Substitutions in a nanobody against a DUF1844 domain-containing protein

The target was a DUF1844 domain-containing protein from Myxococcia: MADEKKPAPIDFYTFCVSLGSSAFVHMGDAPHPETGEAHANLVLAQQTIDILGMLQDKTKGNLTEEEARFLDNLLDDLRLRYVTKASGKG

The starting nanobody, numbered sequentially rather than by an antibody scheme: QVQLVESGGGLVRTGGSLRLSCAASGSNLRLSLFKWYRQAPGLQREWIATIAFLGLTGYASSVEGRFTGSRENEETVYLYLNNLEPEDTAVYYCEVIDPFTLVSYWGQGTQVTVSS

Structure prediction before any mutation:
Amino acid sequence: MADEKKPAPIDFYTFCVSLGSSAFVHMGDAPHPETGEAHANLVLAQQTIDILGMLQDKTKGNLTEEEARFLDNLLDDLRLRYVTKASGKG
Amino acid sequence: QVQLVESGGGLVRTGGSLRLSCAASGSNLRLSLFKWYRQAPGLQREWIATIAFLGLTGYASSVEGRFTGSRENEETVYLYLNNLEPEDTAVYYCEVIDPFTLVSYWGQGTQVTVSS
Repeated sequence: MADEKKPAPIDFYTFCVSLGSSAFVHMGDAPHPETGEAHANLVLAQQTIDILGMLQDKTKGNLTEEEARFLDNLLDDLRLRYVTKASGKG
Repeated sequence: QVQLVESGGGLVRTGGSLRLSCAASGSNLRLSLFKWYRQAPGLQREWIATIAFLGLTGYASSVEGRFTGSRENEETVYLYLNNLEPEDTAVYYCEVIDPFTLVSYWGQGTQVTVSS
């Protein structure tokens, strides 16, 4: 039997990954969780990535070094992927 | 609907190494977030590592430089434990989190015992 539990209060890593996963779906790089189909919406992808960028700015000085590095790497990967998608090949 | 099995624990001498694995089964695990925790007797469960998509990792300061997490594929992550000390003795747990629903699943844990 699967041992399902309700999550503990969300932490910073989980929050960042949740948003990053949404950006992946909006870029068409993963199936939508409700439909099972990949469908790009680059306006929403950009918006989600911008939200993570705002999070980075607003949390400056309040993250551990590991948290800051994690978020920076996440943003770098998503932005590169977004640029690739916006150029028409992904 | 996700099932998790940790493995790879055991008894090892101080300075030794182990590789723990966490095998998840289910669909659409590509973007799932995996975390490793440990709980020593009489202590609270301690987060030690996060392993996300794209190979992104984060570590607690208590294990940084000694432990390394990696993702083999969508369903399997490893935690390499190096330079083990008696203080690393604990039950090690894996958690997988669906990033869309935030529902998480836990395995039963695997015991790591480090002898002097």

All structures and binding outcomes here were predicted by computer, and none was measured.

1. Let's talk about P99S, L102I and Y105R. Together they were predicted to hurt binding, so the starting design remained the running best. In the binder's CDR3, Ser99 hydrogen-bonded to target Ser21, where proline had packed, and Ile102 added a backbone hydrogen bond to target Ala8. Arg105, however, lost the tyrosine's contact with target Glu4. That loss, or the loss of proline's rigidity, may have outweighed the new bonds.

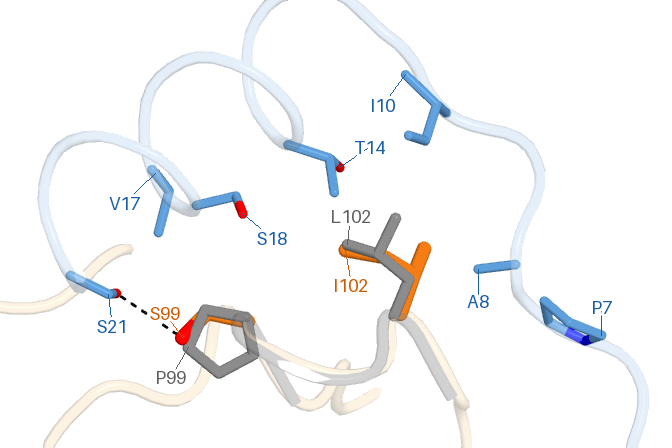
L102I and P99S near target Ala8, Ile10, Ser18 and Ser21, with old side chains gray, new ones orange and target residues blue. These views use one predicted model apiece and draw its polar contacts as dashes; the text follows the consensus of the predictions, so the two can differ.

2. With L56S, Y59R and L102K, the modelled binder held the target about as firmly, and the running best stood. In CDR2, Arg59 formed a salt bridge with target Glu66, while CDR3's Lys102 hydrogen-bonded to target Ser18. But Arg59 also sat near the target's positive Arg69, and the small Ser56 gave up target Asn73 and Leu74. Gains and losses may have cancelled.

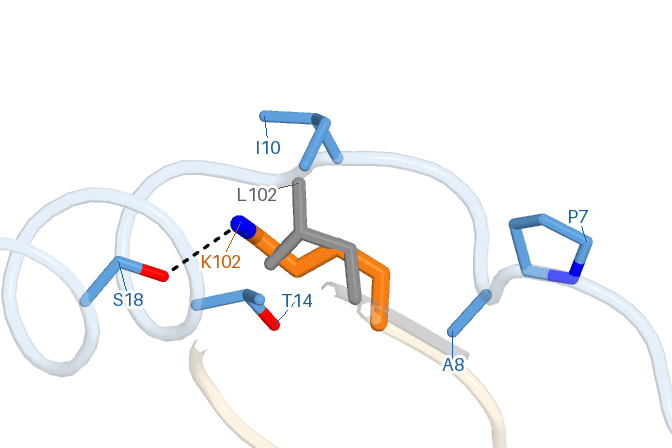
L102K with target Ile10, Thr14 and Ser18.

3. Here we examine V103F. Predicted binding was essentially unaffected, and the substitution was not kept. Valine at this CDR3 position had only grazed target Lys5 and Pro7. The larger ring lay against Lys6 and Pro7 in the target's N-terminal loop, but that extra contact brought no clear benefit by itself.

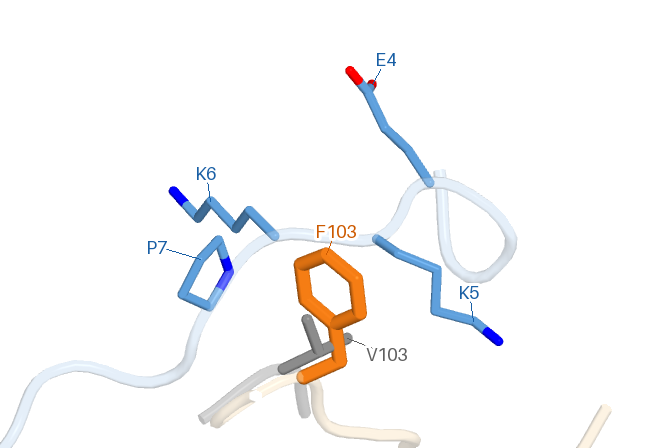
V103F beside target Lys5, Lys6 and Pro7.

4. Taken as a set, P99Q, F100A and L102F gave a variant expected to bind less tightly than the running best, and it was dropped. The binder's Phe100 had covered target Ser21, Val25 and Pro33, whereas alanine scarcely reached Pro33. Gln99 lost the backbone hydrogen bond to target Ser18. Phe102 spread over target Ile10, Thr14 and Ser18, apparently without making up for these CDR3 losses.

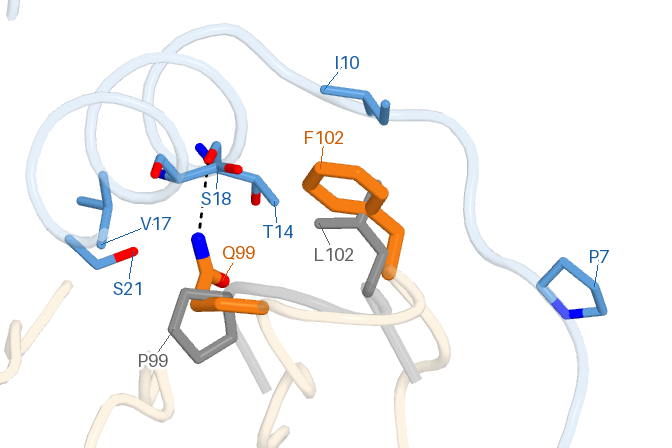
L102F and P99Q with target Ile10, Thr14, Val17 and Ser18.

5. Our note on F53W, L54F and S104T is that they made the modelled binder bind worse, so none was kept. In CDR2, Trp53 retained the phenylalanine's contacts and hydrogen-bonded to target Asp77, but neighbouring Phe54 lost the leucine's contact with target Phe24. Perhaps the enlarged side chains competed for room. In CDR3, Thr104 rested on target Ala8 but lost the backbone hydrogen bond to target Lys5.

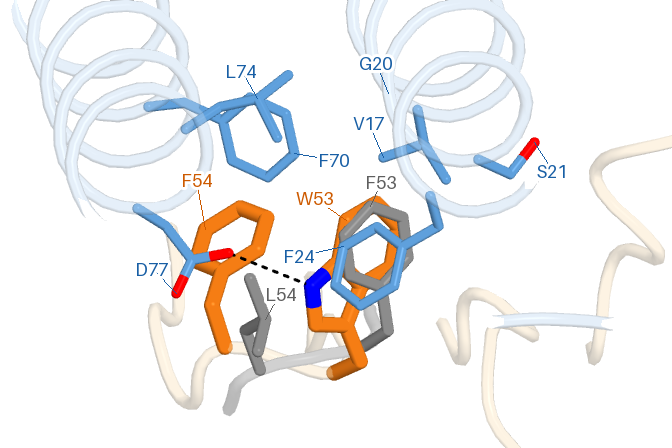
F53W and L54F among target Val17, Phe24, Leu74 and Asp77.

6. Let's turn to L33I, V103I and Y105I. They didn't appreciably change predicted binding and were left behind. In CDR1, Ile33 met target Thr14 and Val17 as leucine had, suggesting that either aliphatic shape fitted there. In CDR3, Ile103 settled against target Lys5, while Ile105 lost the contact with target Glu4, plausibly an even trade.

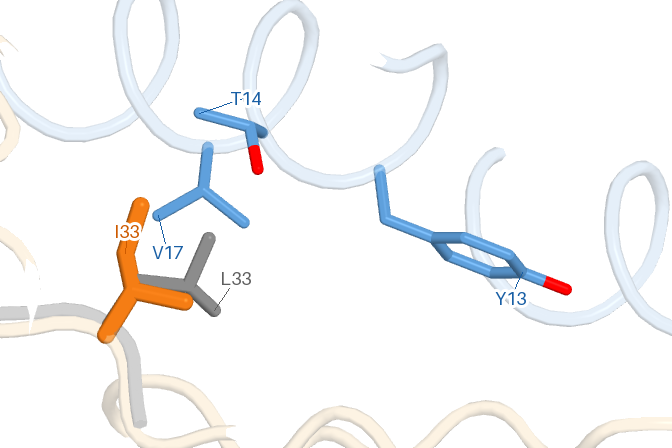
L33I beside target Tyr13, Thr14 and Val17.

7. With Y105F, the binder was predicted to hold the target about as firmly, and the running best stayed. Removing the hydroxyl left this CDR3 residue without a stable partner, where tyrosine had leaned on target Glu4. That contact therefore seemed to contribute little.

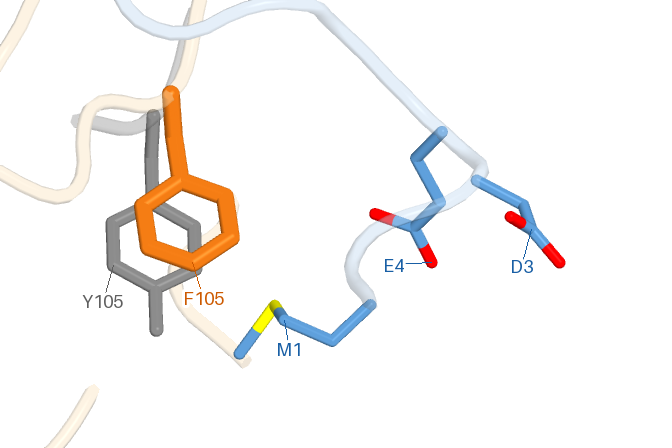
Y105F with target Met1, Asp3 and Glu4.

8. Here L54Y, L102G and Y105F are examined. Computed binding was diminished, and the variant was discarded. The binder's Tyr54 kept target Phe24 and exchanged Asp77 for Arg81, while Phe105 met target Lys5. Gly102 made a backbone hydrogen bond to target Ala8 but had no side chain to cover target Ile10. Losing that hydrophobic contact and loosening CDR3 was a plausible cost, though it was not isolated.

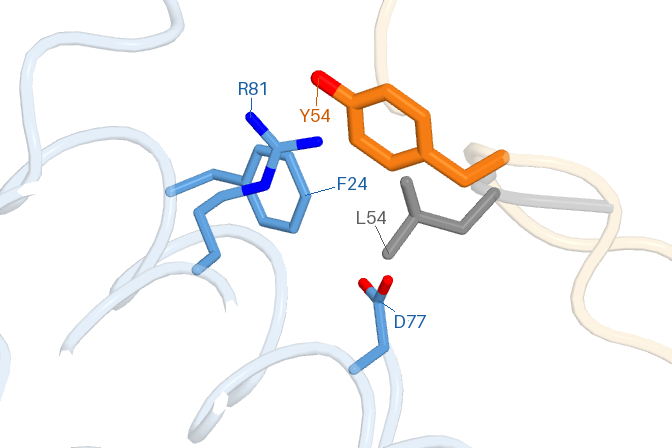
L54Y near target Phe24, Asp77 and Arg81.

9. Taken together, L54F, G58A and V103F gave a variant expected to bind more tightly, and it became the running best. The binder's Phe54 lay against target Phe24 and Arg81. In the same loop, Ala58 placed a methyl group against target Tyr13 and Glu66, which glycine had hardly reached, and binder Tyr59 gained a backbone hydrogen bond to that glutamate. Phe103 lined target Lys5 through Pro7. Since V103F alone had been neutral, the CDR2 substitutions or the combination probably mattered.

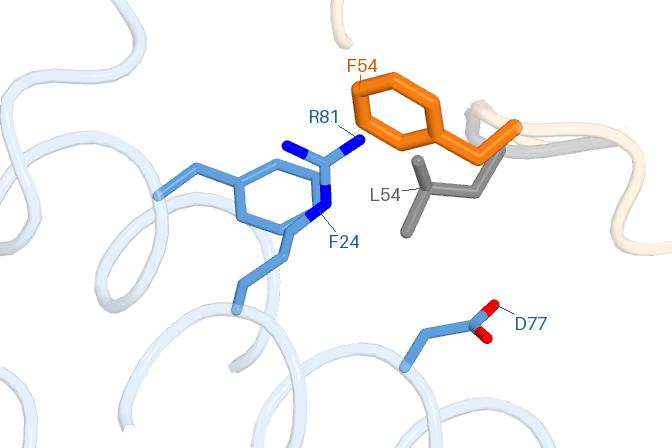
L54F near target Phe24, Asp77 and Arg81.

10. For L33W, F53V and I97F, the verdict was far worse predicted binding, and the running best stood. Binder Leu33 had touched target Thr14 and Val17, Phe53 had nestled among target Val17, Gly20, Phe24 and Leu74, and CDR3's Ile97 had met target Ala8. The variant could not be placed reliably on the target, so there were no new contacts to explain the result.

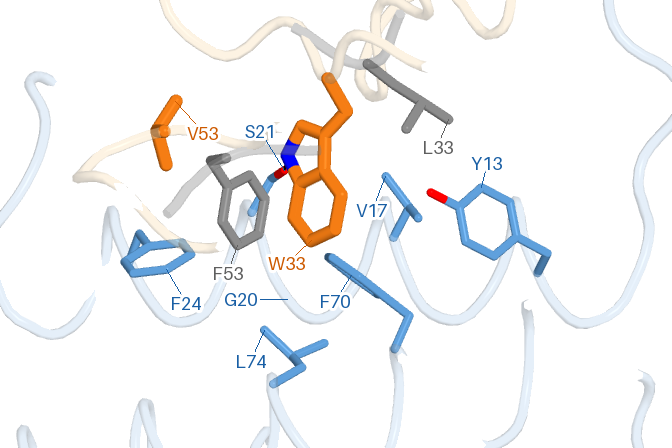
L33W and F53V with target Val17, Gly20, Phe24 and Leu74.

11. Let's talk about T50W, F103I and Y105E. They hurt predicted binding and were not retained. In CDR2, Trp50 reached target Asp11, Tyr13 and Thr14, where threonine had only brushed Tyr13. Glu105 formed a salt bridge with target Lys5, but Ile103 largely let go of target Lys5 through Pro7. The contacts did not clearly explain the decline, although crowding by tryptophan was possible.

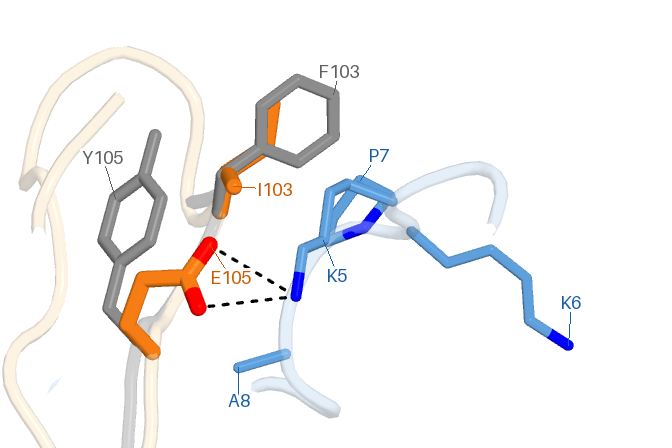
F103I and Y105E along target Lys5, Lys6 and Pro7.

12. With F53Y, the modelled binder held the target more firmly, making this the running best. The ring still sat against target Val17, Gly20 and Leu74, and the residue now hydrogen-bonded to the target backbone at Val17 and Ser21. Next door, binder Phe54 traded target Arg81 for Leu74 and Leu78. This substitution came alone, so it earned the credit. The added hydroxyl probably anchored the ring to the helix while preserving most of its hydrophobic fit.

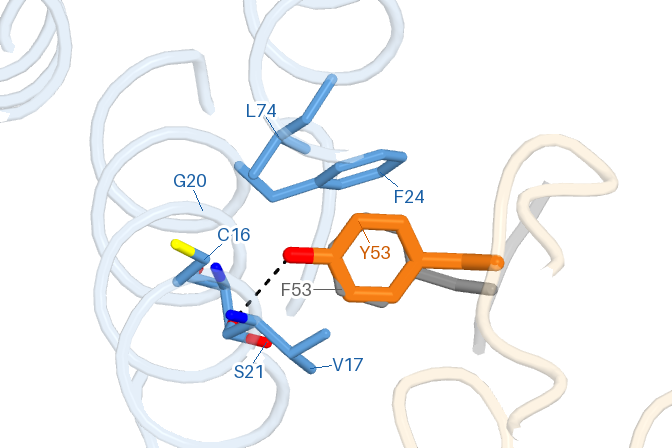
F53Y among target Val17, Gly20, Ser21 and Leu74.

13. Here we consider Y53R, L56R and Y105L. Predicted binding was greatly diminished, and the variant was dropped. Binder Arg53 touched only target Phe24, forfeiting the tyrosine's hydrogen bonds. Arg56 gained a salt bridge with target Asp77 but lost Leu74, while Leu105 stayed against target Lys5. Flexible, charged side chains seemed poorly suited to the largely hydrophobic surface beneath CDR2.

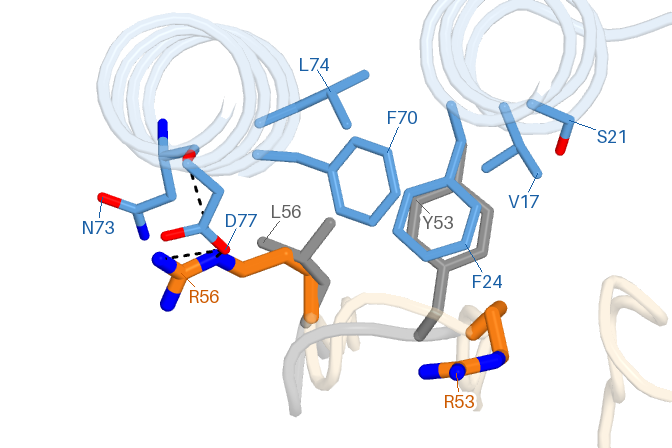
L56R and Y53R with target Phe24, Phe70, Asn73 and Asp77.

14. Taken as a group, T50L, A58Y and F103T were expected to give far weaker binding than the running best, which stayed in place. Binder Leu50 and Tyr58 both pressed on target Tyr13, while framework Trp47 lost its contact there and Tyr53 lost target Gly20. Thr103 had no lasting hold on the target's N-terminal loop. Besides that loss, the added bulk may have pushed neighbouring binder residues out of position.

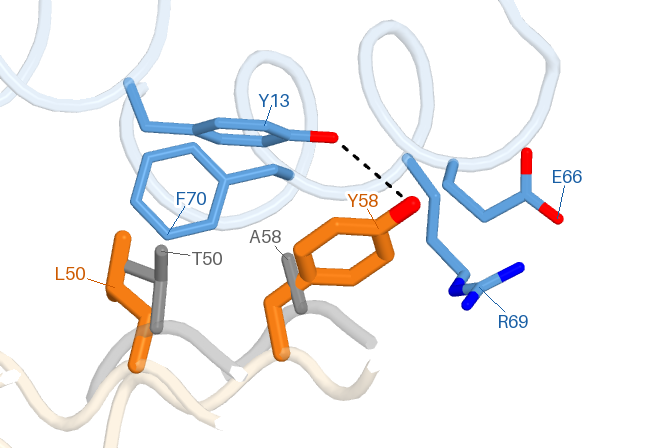
A58Y and T50L near target Tyr13, Glu66 and Phe70.

15. Our note on F54Q, P99I and L102Y is that they made predicted binding worse, and none went forward. Binder Phe54 had bridged target Phe24, Leu74, Asp77 and Leu78, whereas polar glutamine found no stable partner. Ile99 lost the backbone hydrogen bond to target Ser18, although Tyr102 made its own bond to that serine. This probably could not replace the lost aromatic packing and the proline.

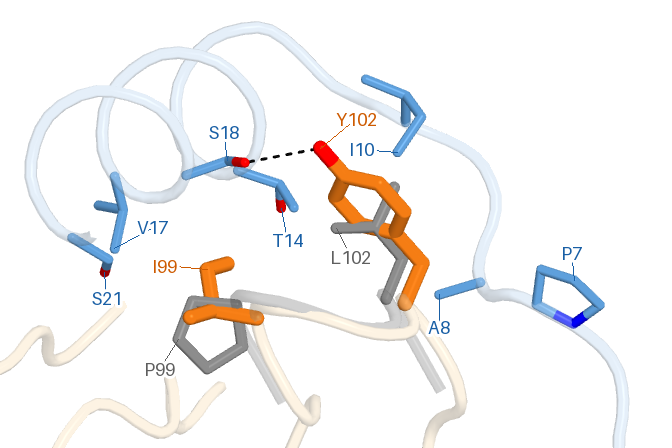
L102Y and P99I with target Ile10, Thr14, Val17 and Ser18.

16. Let's look at R30Q, L31D and Y53F. They hurt predicted binding badly and were discarded. In CDR1, Gln30 lost the hydrogen bond to the backbone of target Asp29, and Asp31 put a charge against target Ser21 and Phe24, where leucine had been. Shielding a carboxylate from water is generally costly. That may have compounded the loss of the binder's Tyr53 hydroxyl and its hydrogen bonds.

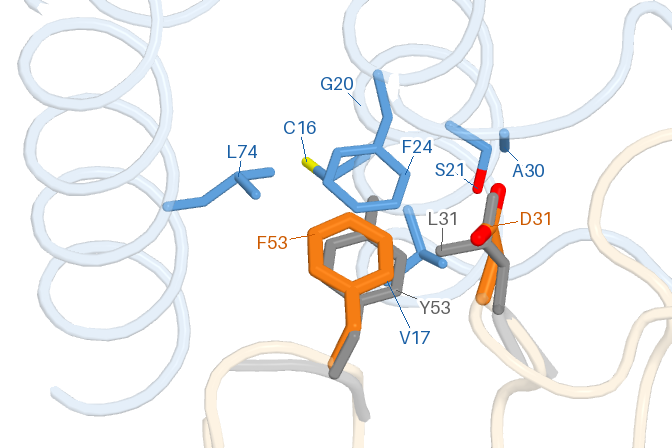
Y53F and L31D near target Val17, Ser21 and Phe24.

17. With R30E, I97T and T101D, the binder was computed to hold the target more firmly, and all three entered the running best. In CDR3, Asp101 formed a salt bridge with target Lys5, where threonine had merely skimmed Pro7, and Thr97 sat more closely against target Ala8. Glu30 lost the hydrogen bond to target Asp29, suggesting that bond was dispensable. The new charge pair was a plausible source of the gain, but no variant tested it alone.

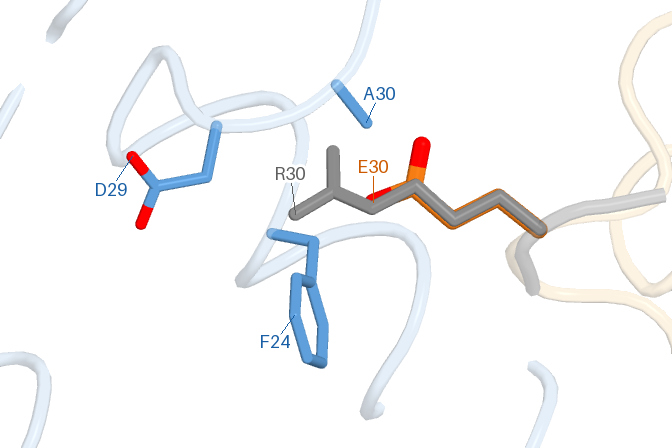
R30E beside target Phe24, Asp29 and Ala30.

18. Here F54W, A58L and L102F are examined. Predicted binding was sharply diminished, and the running best stood. Binder Trp54 made broad contacts, including a hydrogen bond to target Asp77, but the whole nanobody shifted. Leu58 left target Tyr13 and Glu66 for Phe70 and Asn73, Phe102 lost target Ala8 and Ile10, and Leu31 came away from target Ser21 and Phe24. The larger side chains apparently could not all fit the earlier arrangement.

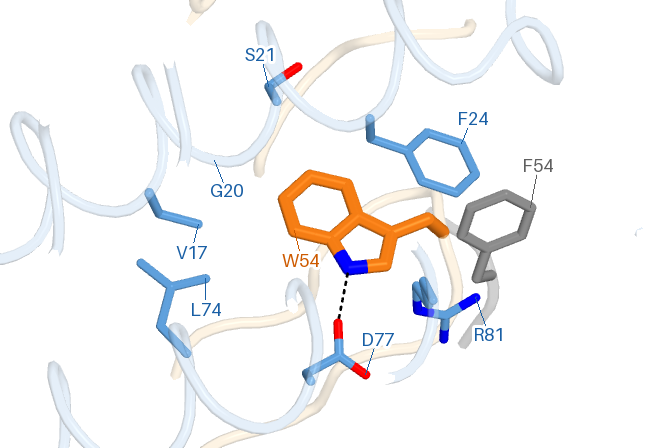
F54W with target Val17, Phe24, Asp77 and Arg81, the old binder overlaid on the new pose.

The best design overall was variant 17, carrying R30E, F53Y, L54F, G58A, I97T, T101D and V103F. Its interface was modelled with confidence, and it was predicted to bind far better than the start.

Its sequence was: QVQLVESGGGLVRTGGSLRLSCAASGSNLELSLFKWYRQAPGLQREWIATIAYFGLTAYASSVEGRFTGSRENEETVYLYLNNLEPEDTAVYYCEVTDPFDLFSYWGQGTQVTVSS

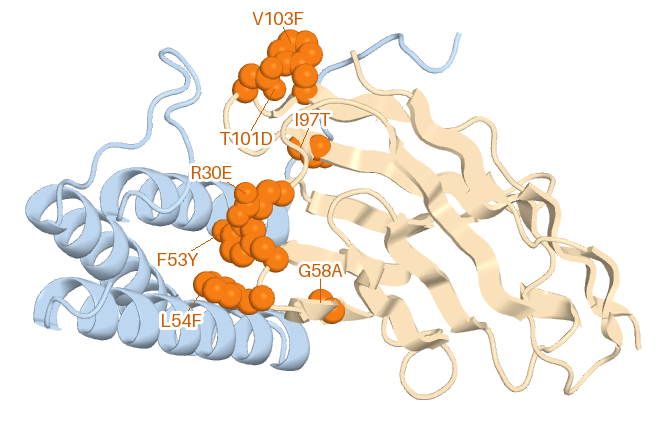
The final complex, with the target pale blue, the binder pale orange and side chains that differ from the start as orange spheres.

So what did this target want from a binder? Against its helices, the predictions favored an aromatic and hydrophobic CDR2. Tyr53, the best-supported choice, hydrogen-bonded to the target backbone, Phe54 spanned target Phe24, Leu74 and Leu78, and Leu56 covered target Phe70 and Leu74. A small Ala58 fitted beside target Tyr13, which framework Trp47 also touched. In CDR1, aliphatic residues at 31 and 33 covered target Phe24 and Val17, and Lys35, never varied, paired with target Asp11.

In CDR3, the favored design kept Pro99 and aromatic Phe100 around target Ser21, and Leu102 on target Ile10. It met the target's N-terminal loop with backbone hydrogen bonds, a compact Thr97, a ring at 103 and an acidic Asp101 facing target Lys5. Binder position 105 seemed more tolerant.

The predictions disfavored variants that put charge at binder positions 31, 53 or 56, added much bulk at 50 or 58, placed tryptophan at 53 or 54, stripped the ring from 53, 54 or 100, or replaced Pro99. Those warnings all came from combined substitutions, so individual blame remained uncertain. Overall, the predictions favored modest additions that left the surrounding hydrophobic fit intact.